# Mutating a minibinder against recombination protein NinB

Target, NinB from Dubosiella: MKLIGHYDRTFRDYDGNAIVSFVVPNIRHQHLLKELDPEKTYSIEVKEVKKKRSIQQNRYMWALLHEIDIAINGKPCDDWEIYIMALERAGAKCDYIAALPETEQALKENFRAIKFIKKVDLNGKEGNMYKVYIGSSKMNVKEMNLLIDAVLDIAAEVGIETDYWKEMLK

Starting binder: MEELIRRIKETEDPKEFVDLMNQLFSEAGAPFFIEYDEEAYESYSLEIIRNYGEKYLRLLKTYIEEYQ

Predicted structure:
Amino acid sequence: MKLIGHYDRTFRDYDGNAIVSFVVPNIRHQHLLKELDPEKTYSIEVKEVKKKRSIQQNRYMWALLHEIDIAINGKPCDDWEIYIMALERAGAKCDYIAALPETEQALKENFRAIKFIKKVDLNGKEGNMYKVYIGSSKMNVKEMNLLIDAVLDIAAEVGIETDYWKEMLK
Amino acid sequence: MEELIRRIKETEDPKEFVDLMNQLFSEAGAPFFIEYDEEAYESYSLEIIRNYGEKYLRLLKTYIEEYQ
């Protein structure tokens, strides 16, 4: 059973148990309360309700990246390259690392994005220079807003009408 | 090896951070080398340097476990 509500108060009963009250304003959730049985033991989990805005923003952002890719290339080509361009414009932190070609998968597993730059000598072996984009596995609100602004700027530059997308990416 | 890791996590100097990470890669036999860009690194906050350290240490762990 899942309820949405507001914390009201905590007090103690005569046996010293904590009694926690919540205000449950949703009528459908109020009907679920009839299923509670005082003879049963329940597992109770309280979580703050988080907005799903970031999931929706990410979905719309990738749809827009796909449209930008088509606008630039005339066909679906590589929306990942558009994403990397947007990361750079958004000021995403990056670094340059030389590595052997066989370790490329380890780089892909540990960084948000990588980009091949050039071949280099790595201790007498043929290596590659990679640009690696360093960030948390989840962007904070500021990082995501900067990225979205960069994607919208690129969209405008390639002639995509941005009013719709700007509203959907809010 | 453990001393290098401790110094990497404690250093507040970007140049020392990069030098220590590259020394750790070398001592571990891992084929990685971080290029130091003075202009970029000197602008980074300590929080950014710590985040880089976490990612590079994880890269090394991945290499040791999967690519030996």

All structures and binding changes described here are computed predictions, not experimental observations.

## Step 1: F32->H/F33->M

In the binder's strand, F32 rests on target I97, A99 and T103, while F33 pairs its backbone with target A98. The result is a large predicted loss, with no reliable binding pose. Polar histidine may suit this mostly nonpolar patch poorly, though either mutation could be responsible.

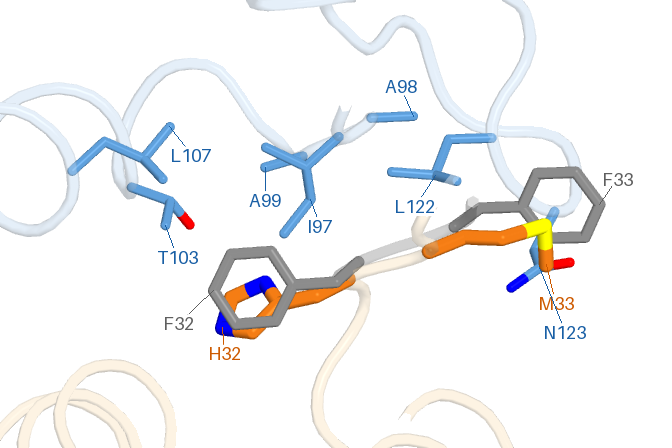
F32->H/F33->M near target I97, A98 and A99, with old side chains gray, new ones orange and target residues blue. Each close-up shows one of several predicted models, with close polar atoms joined by dashes; the text follows the consensus of the predictions, so the two can differ.

## Step 2: F32->R/Y52->F

Binder F32 covers the patch around target I97. Y52, in helix 4, touches target K93, D95 and I134 and hydrogen-bonds to the C94 backbone. A large predicted loss follows, and the binder cannot be placed with confidence. Burying arginine's charge is a plausible cost, and removing the tyrosine hydroxyl may add to it.

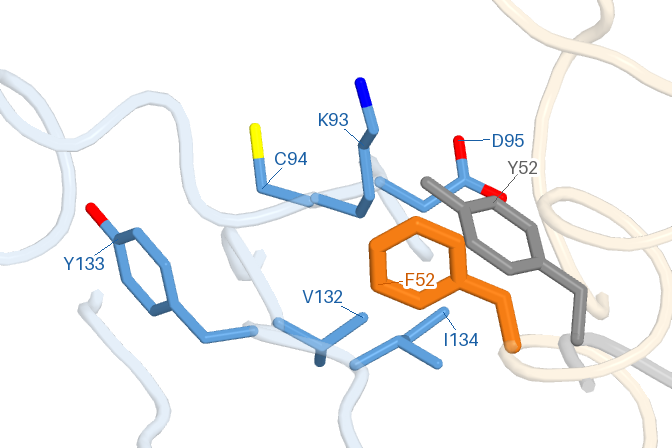
Y52->F laid onto the earlier pose, beside target K93, C94, D95 and I134.

## Step 3: I34->M/Y67->L

The binder's strand residue I34 meets target I97, and Y67 in helix 4 lies against target T103 and A106. The pair brings a large predicted loss and leaves the pose uncertain. Both replacements are hydrophobic, so shape may matter, but the contacts offer no clear explanation.

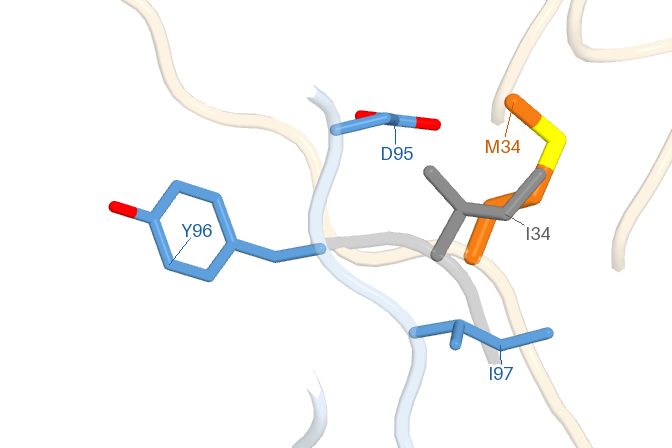
I34->M beside target D95, Y96 and I97.

## Step 4: R58->N/L59->P

In binder helix 4, R58 grazes target N110, while L59 nestles among A106, L107, N110 and F111. The predicted loss is large, and no dependable complex emerges. Proline lacks the amide hydrogen that a helix needs, so it probably distorts this segment as well as removing leucine's packing.

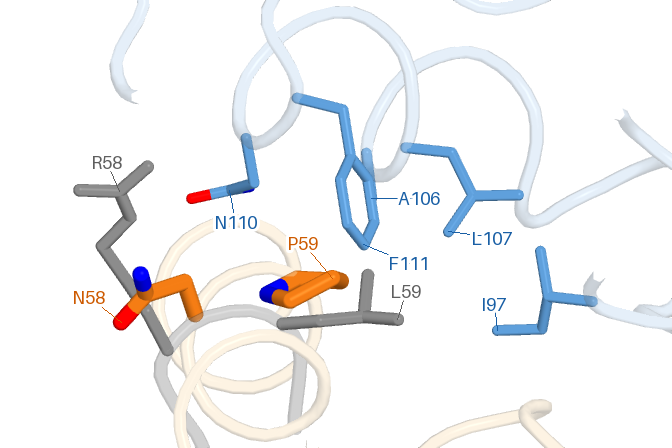
R58->N/L59->P opposite target A106, L107, N110 and F111.

## Step 5: K55->M/E66->L

On binder helix 4, K55 leans on target F111, and E66 sits near the like charge of target E109. Predicted binding is essentially unchanged, so the starting design remains the incumbent. M55 still touches F111 and L66 reaches target A106, but other contacts shift, and binder I34 parts from target I97. Such losses may offset any relief from repulsion.

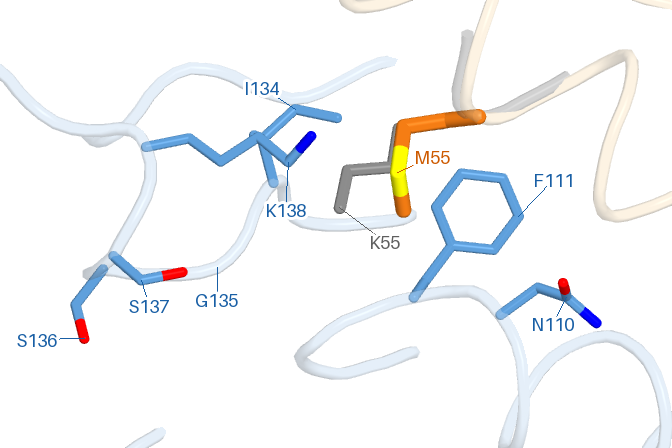
K55->M near target N110, F111 and I134.

## Step 6: K55->Q/Y56->R

Both binder residues touch target F111, and Y56 also lies against I97 and hydrogen-bonds to D95. This step produces a large predicted loss, without a trustworthy pose. Arginine could in principle pair with D95, but it probably cannot replace an aromatic ring against the hydrophobic residues.

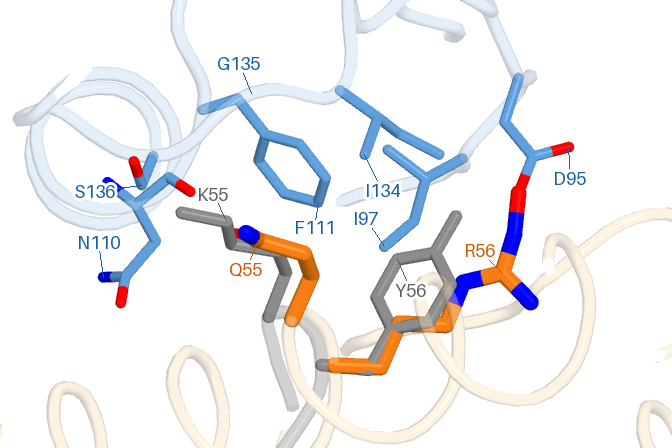
K55->Q/Y56->R facing target D95, I97 and F111.

## Step 7: I34->H/Y56->K

Binder I34 and Y56 converge on target I97, with Y56 also engaging D95 and F111. Again the predicted loss is large and the pose unresolved. Both replacements bring polar groups toward I97, which likely prefers nonpolar neighbours.

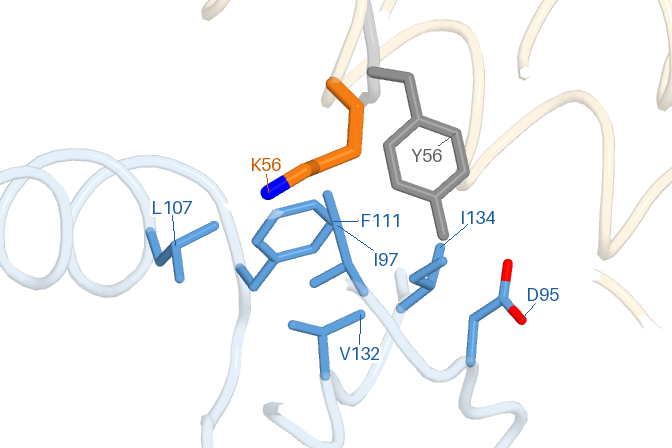
Y56->K superimposed on the earlier pose, near target D95, I97 and F111.

## Step 8: K55->E/Y67->I

Binder K55 contacts target F111, and Y67 covers target T103 and A106. There is no appreciable predicted gain or loss, and the incumbent stays. E55 lies against target I134 and G135, while I67 makes no lasting contact. Neither original side chain appears essential, although new packing by binder P31 and T62 may compensate.

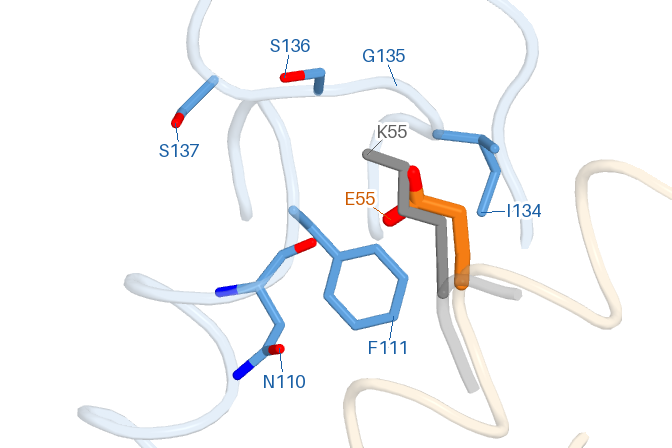
K55->E near target F111, I134 and G135.

## Step 9: I34->V/E66->K

Binder I34 touches target I97, and E66 faces target E109. Predicted binding holds level, and neither mutation is kept. V34 preserves the I97 contact and K66 forms a salt bridge with E109, while binder Y52 loses its hydrogen bond to target C94. The salt bridge may be worth little because water competes for both charges.

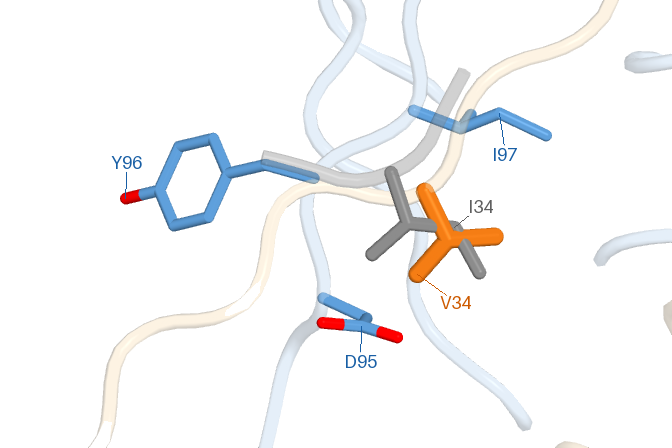
I34->V next to target D95, Y96 and I97.

## Step 10: Y44->F/N51->L

Y44, in a binder loop, hydrogen-bonds to the backbone of target C94, while N51 in helix 4 only brushes target I134 and G135. The pair yields a predicted gain and becomes the incumbent.

F44 now rests on target K93, and L51 on I134 and K138. Binder D37 and R58 pick up contacts with target Y96 and N110, respectively, while binder Y52 gives up its bond to C94. Added nonpolar packing plausibly outweighs the lost hydrogen bonds, though neither mutation can be credited alone.

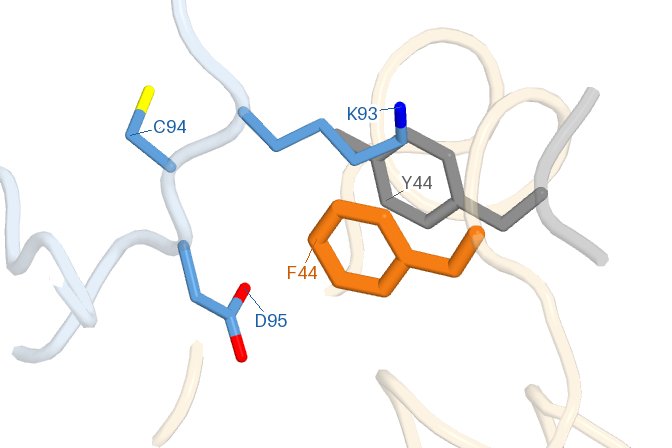
Y44->F beside target K93, C94 and D95.

## Step 11: I34->M/L59->M

In the new incumbent, I34 meets target I97, and L59 meets target A106, L107 and N110. The prediction is about the same, so the incumbent stands. The methionines preserve these contacts, and M59 also reaches I97, suggesting that flexible hydrophobic chains can serve here. Since M34 is tolerated in this setting, the loss in step 3 may depend on its partner mutation or background.

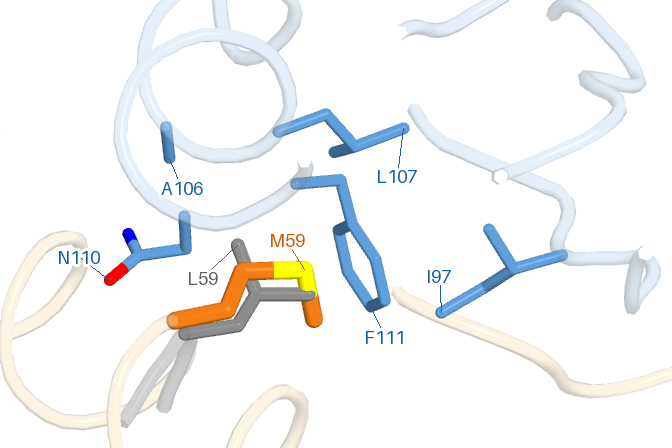
L59->M among target I97, A106, L107 and N110.

## Step 12: Y52->H/Y67->A

Binder Y52 now sits among target C94, D95, F111, V132 and I134, hydrogen-bonding to the backbones of D95 and V132. Y67 still lies on target T103 and A106. Replacing both causes a large predicted loss. H52 retains only packing with D95 and I134, and A67 has no stable contact. Because step 8 tolerates losing Y67's contacts, position 52 is the likelier cause.

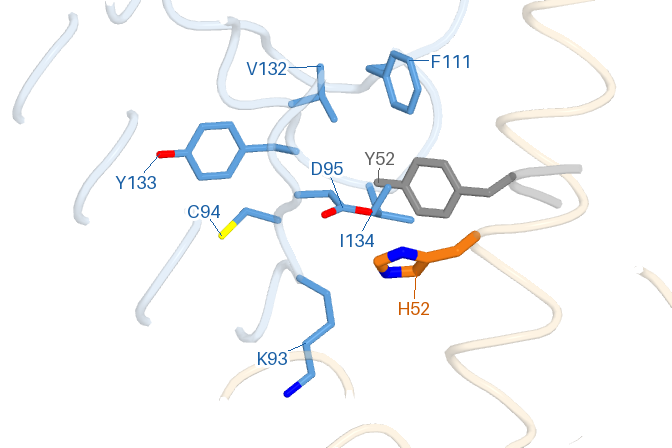
Y52->H amid target C94, D95, F111, V132 and I134.

## Step 13: F33->E/D37->V

Binder F33 pairs with target A98 through its backbone, and the loop residue D37 touches target Y96. A predicted gain results, and both mutations join the incumbent.

E33 keeps the backbone bond, which needs no aromatic side chain. V37 stays on Y96, and binder F44 adds a contact with target D95. Valine may suit the tyrosine ring better than aspartate does, but the contacts change too little to settle the cause.

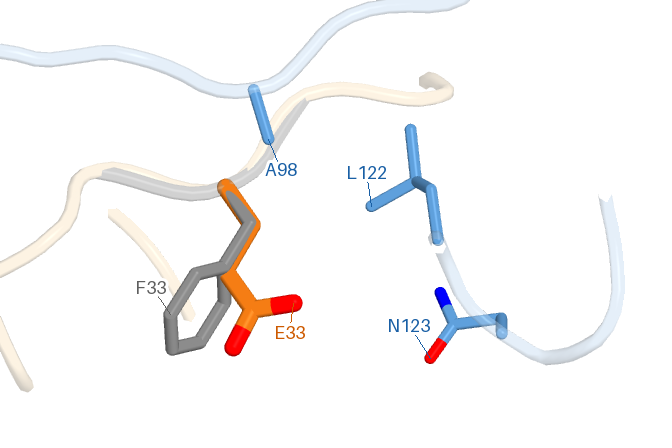
F33->E near target A98, L122 and N123.

## Step 14: Y52->T/Y56->L

Both binder tyrosines touch target F111 and hydrogen-bond to D95, Y52 by way of the target backbone. The outcome is a large predicted loss. T52 contacts only D95, and L56 meets I97 and F111 without a hydrogen bond. Binder F32 and I34 also leave I97, suggesting that the smaller side chains unsettle the neighbouring strand.

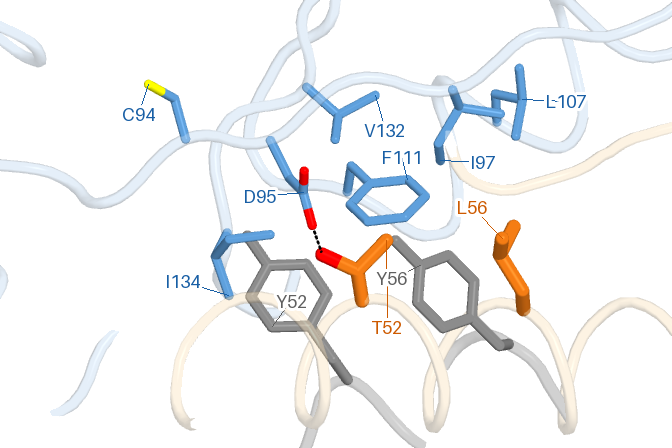
Y52->T/Y56->L opposite target D95, I97, F111 and V132.

## Step 15: Y52->N/Y56->N

The same binder tyrosines, spanning target D95, I97, F111 and I134, become small amides. This too gives a large predicted loss. N52 hydrogen-bonds to D95 and touches I134, but N56 scarcely reaches the target. Hydrogen-bonding ability seems insufficient without the rings' length and surface.

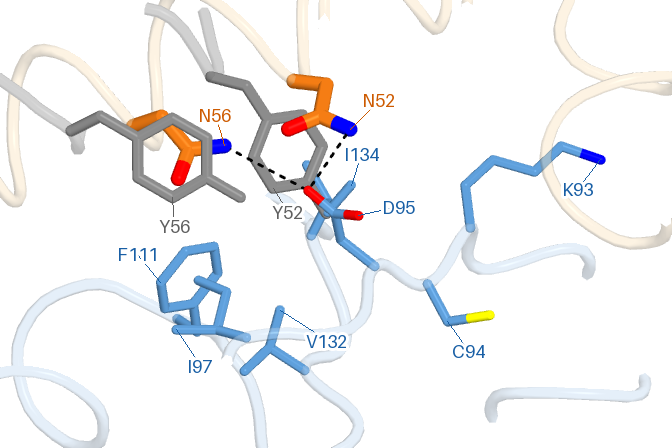
Y52->N/Y56->N facing target D95, I97, F111 and I134.

## Step 16: I34->Y/R58->H

Binder I34 lies against target I97, while R58 makes only glancing contact with target N110. The variant suffers a large predicted loss and has no convincing pose. Since valine and methionine can be accommodated at position 34, tyrosine may be too bulky, though H58 could contribute.

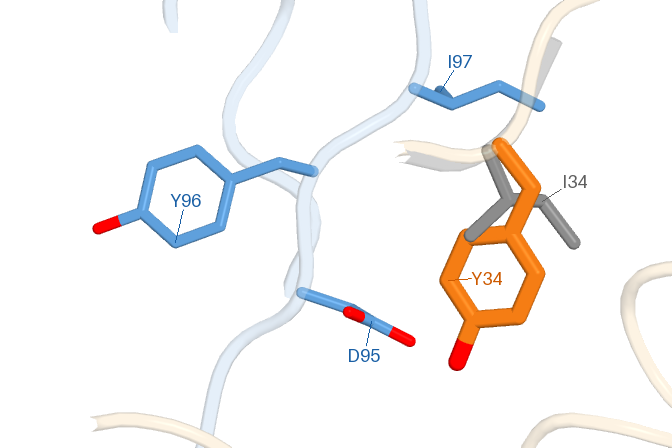
I34->Y alongside target D95, Y96 and I97.

## Step 17: F32->Y/Y52->F

A hydroxyl is added to binder F32, which covers target I97, A99 and T103, and removed from Y52, which bonds to the target backbone at D95 and V132. The result is a predicted loss, milder than the preceding one. Y32 keeps the same partners, whereas F52 retains most packing but forfeits the hydrogen bonds. This suggests that the Y52 hydroxyl matters, although a cost from Y32 cannot be excluded.

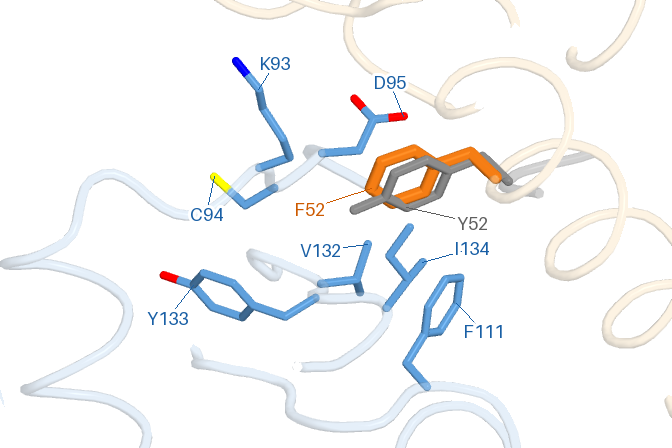
Y52->F among target C94, D95, F111, V132 and I134.

## Step 18: P31->R/Y52->E

The binder's loop residue P31 rests on target L100, and Y52 occupies the site between target D95 and V132. A large predicted loss ensues, with no well-defined complex. Glutamate probably sacrifices ring packing while repelling D95, and arginine may fit poorly against L100.

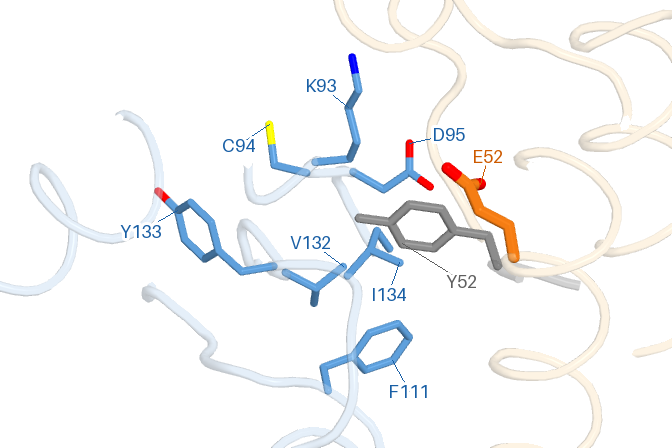
Y52->E near target D95, F111, V132 and I134.

## The design with F33->E/D37->V/Y44->F/N51->L

The best design carries the mutations from steps 10 and 13, which together give a large predicted gain over the start and a confidently modelled interface.

Final binder: MEELIRRIKETEDPKEFVDLMNQLFSEAGAPFEIEYVEEAYESFSLEIIRLYGEKYLRLLKTYIEEYQ

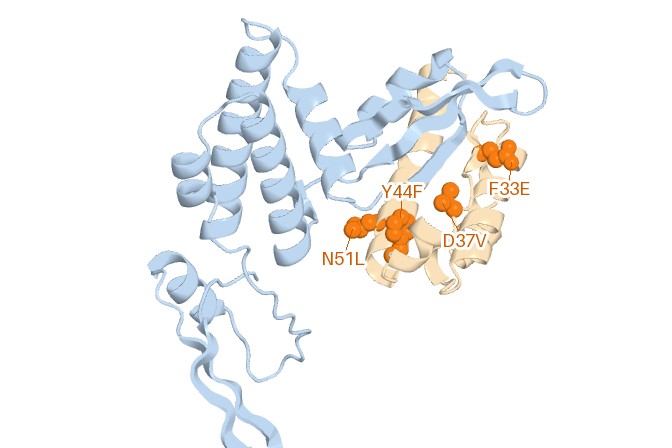
The final complex, with the target pale blue, the binder pale orange and the side chains of F33->E/D37->V/Y44->F/N51->L as orange spheres.

## What NinB wants from a binder

The predictions favour tyrosines at binder positions 52 and 56. Their rings cover the surface around target F111, while Y52 hydrogen-bonds to the D95 and V132 backbones and Y56 to D95. Every variant replacing either shows a predicted loss, though each carries a second mutation.

Alongside them, binder positions 33 and 35 pair backbones with target A98 and Y96. The nearby I97 patch favours phenylalanine at binder position 32 and a medium-sized hydrophobic residue at 34. Leucine or methionine at 59 suits the target helix around A106 and L107. Predicted gains accompany nonpolar residues around this core: binder V37 on target Y96, F44 on K93, and L51 on I134 and K138.

Binder positions 33, 55 and 66 appear more permissive, and the variant with a salt bridge to target E109 shows no net predicted benefit. The predictions argue against small or charged replacements for the central tyrosines, strongly polar residues facing I97, a bulky ring at 34, and proline within helix 4.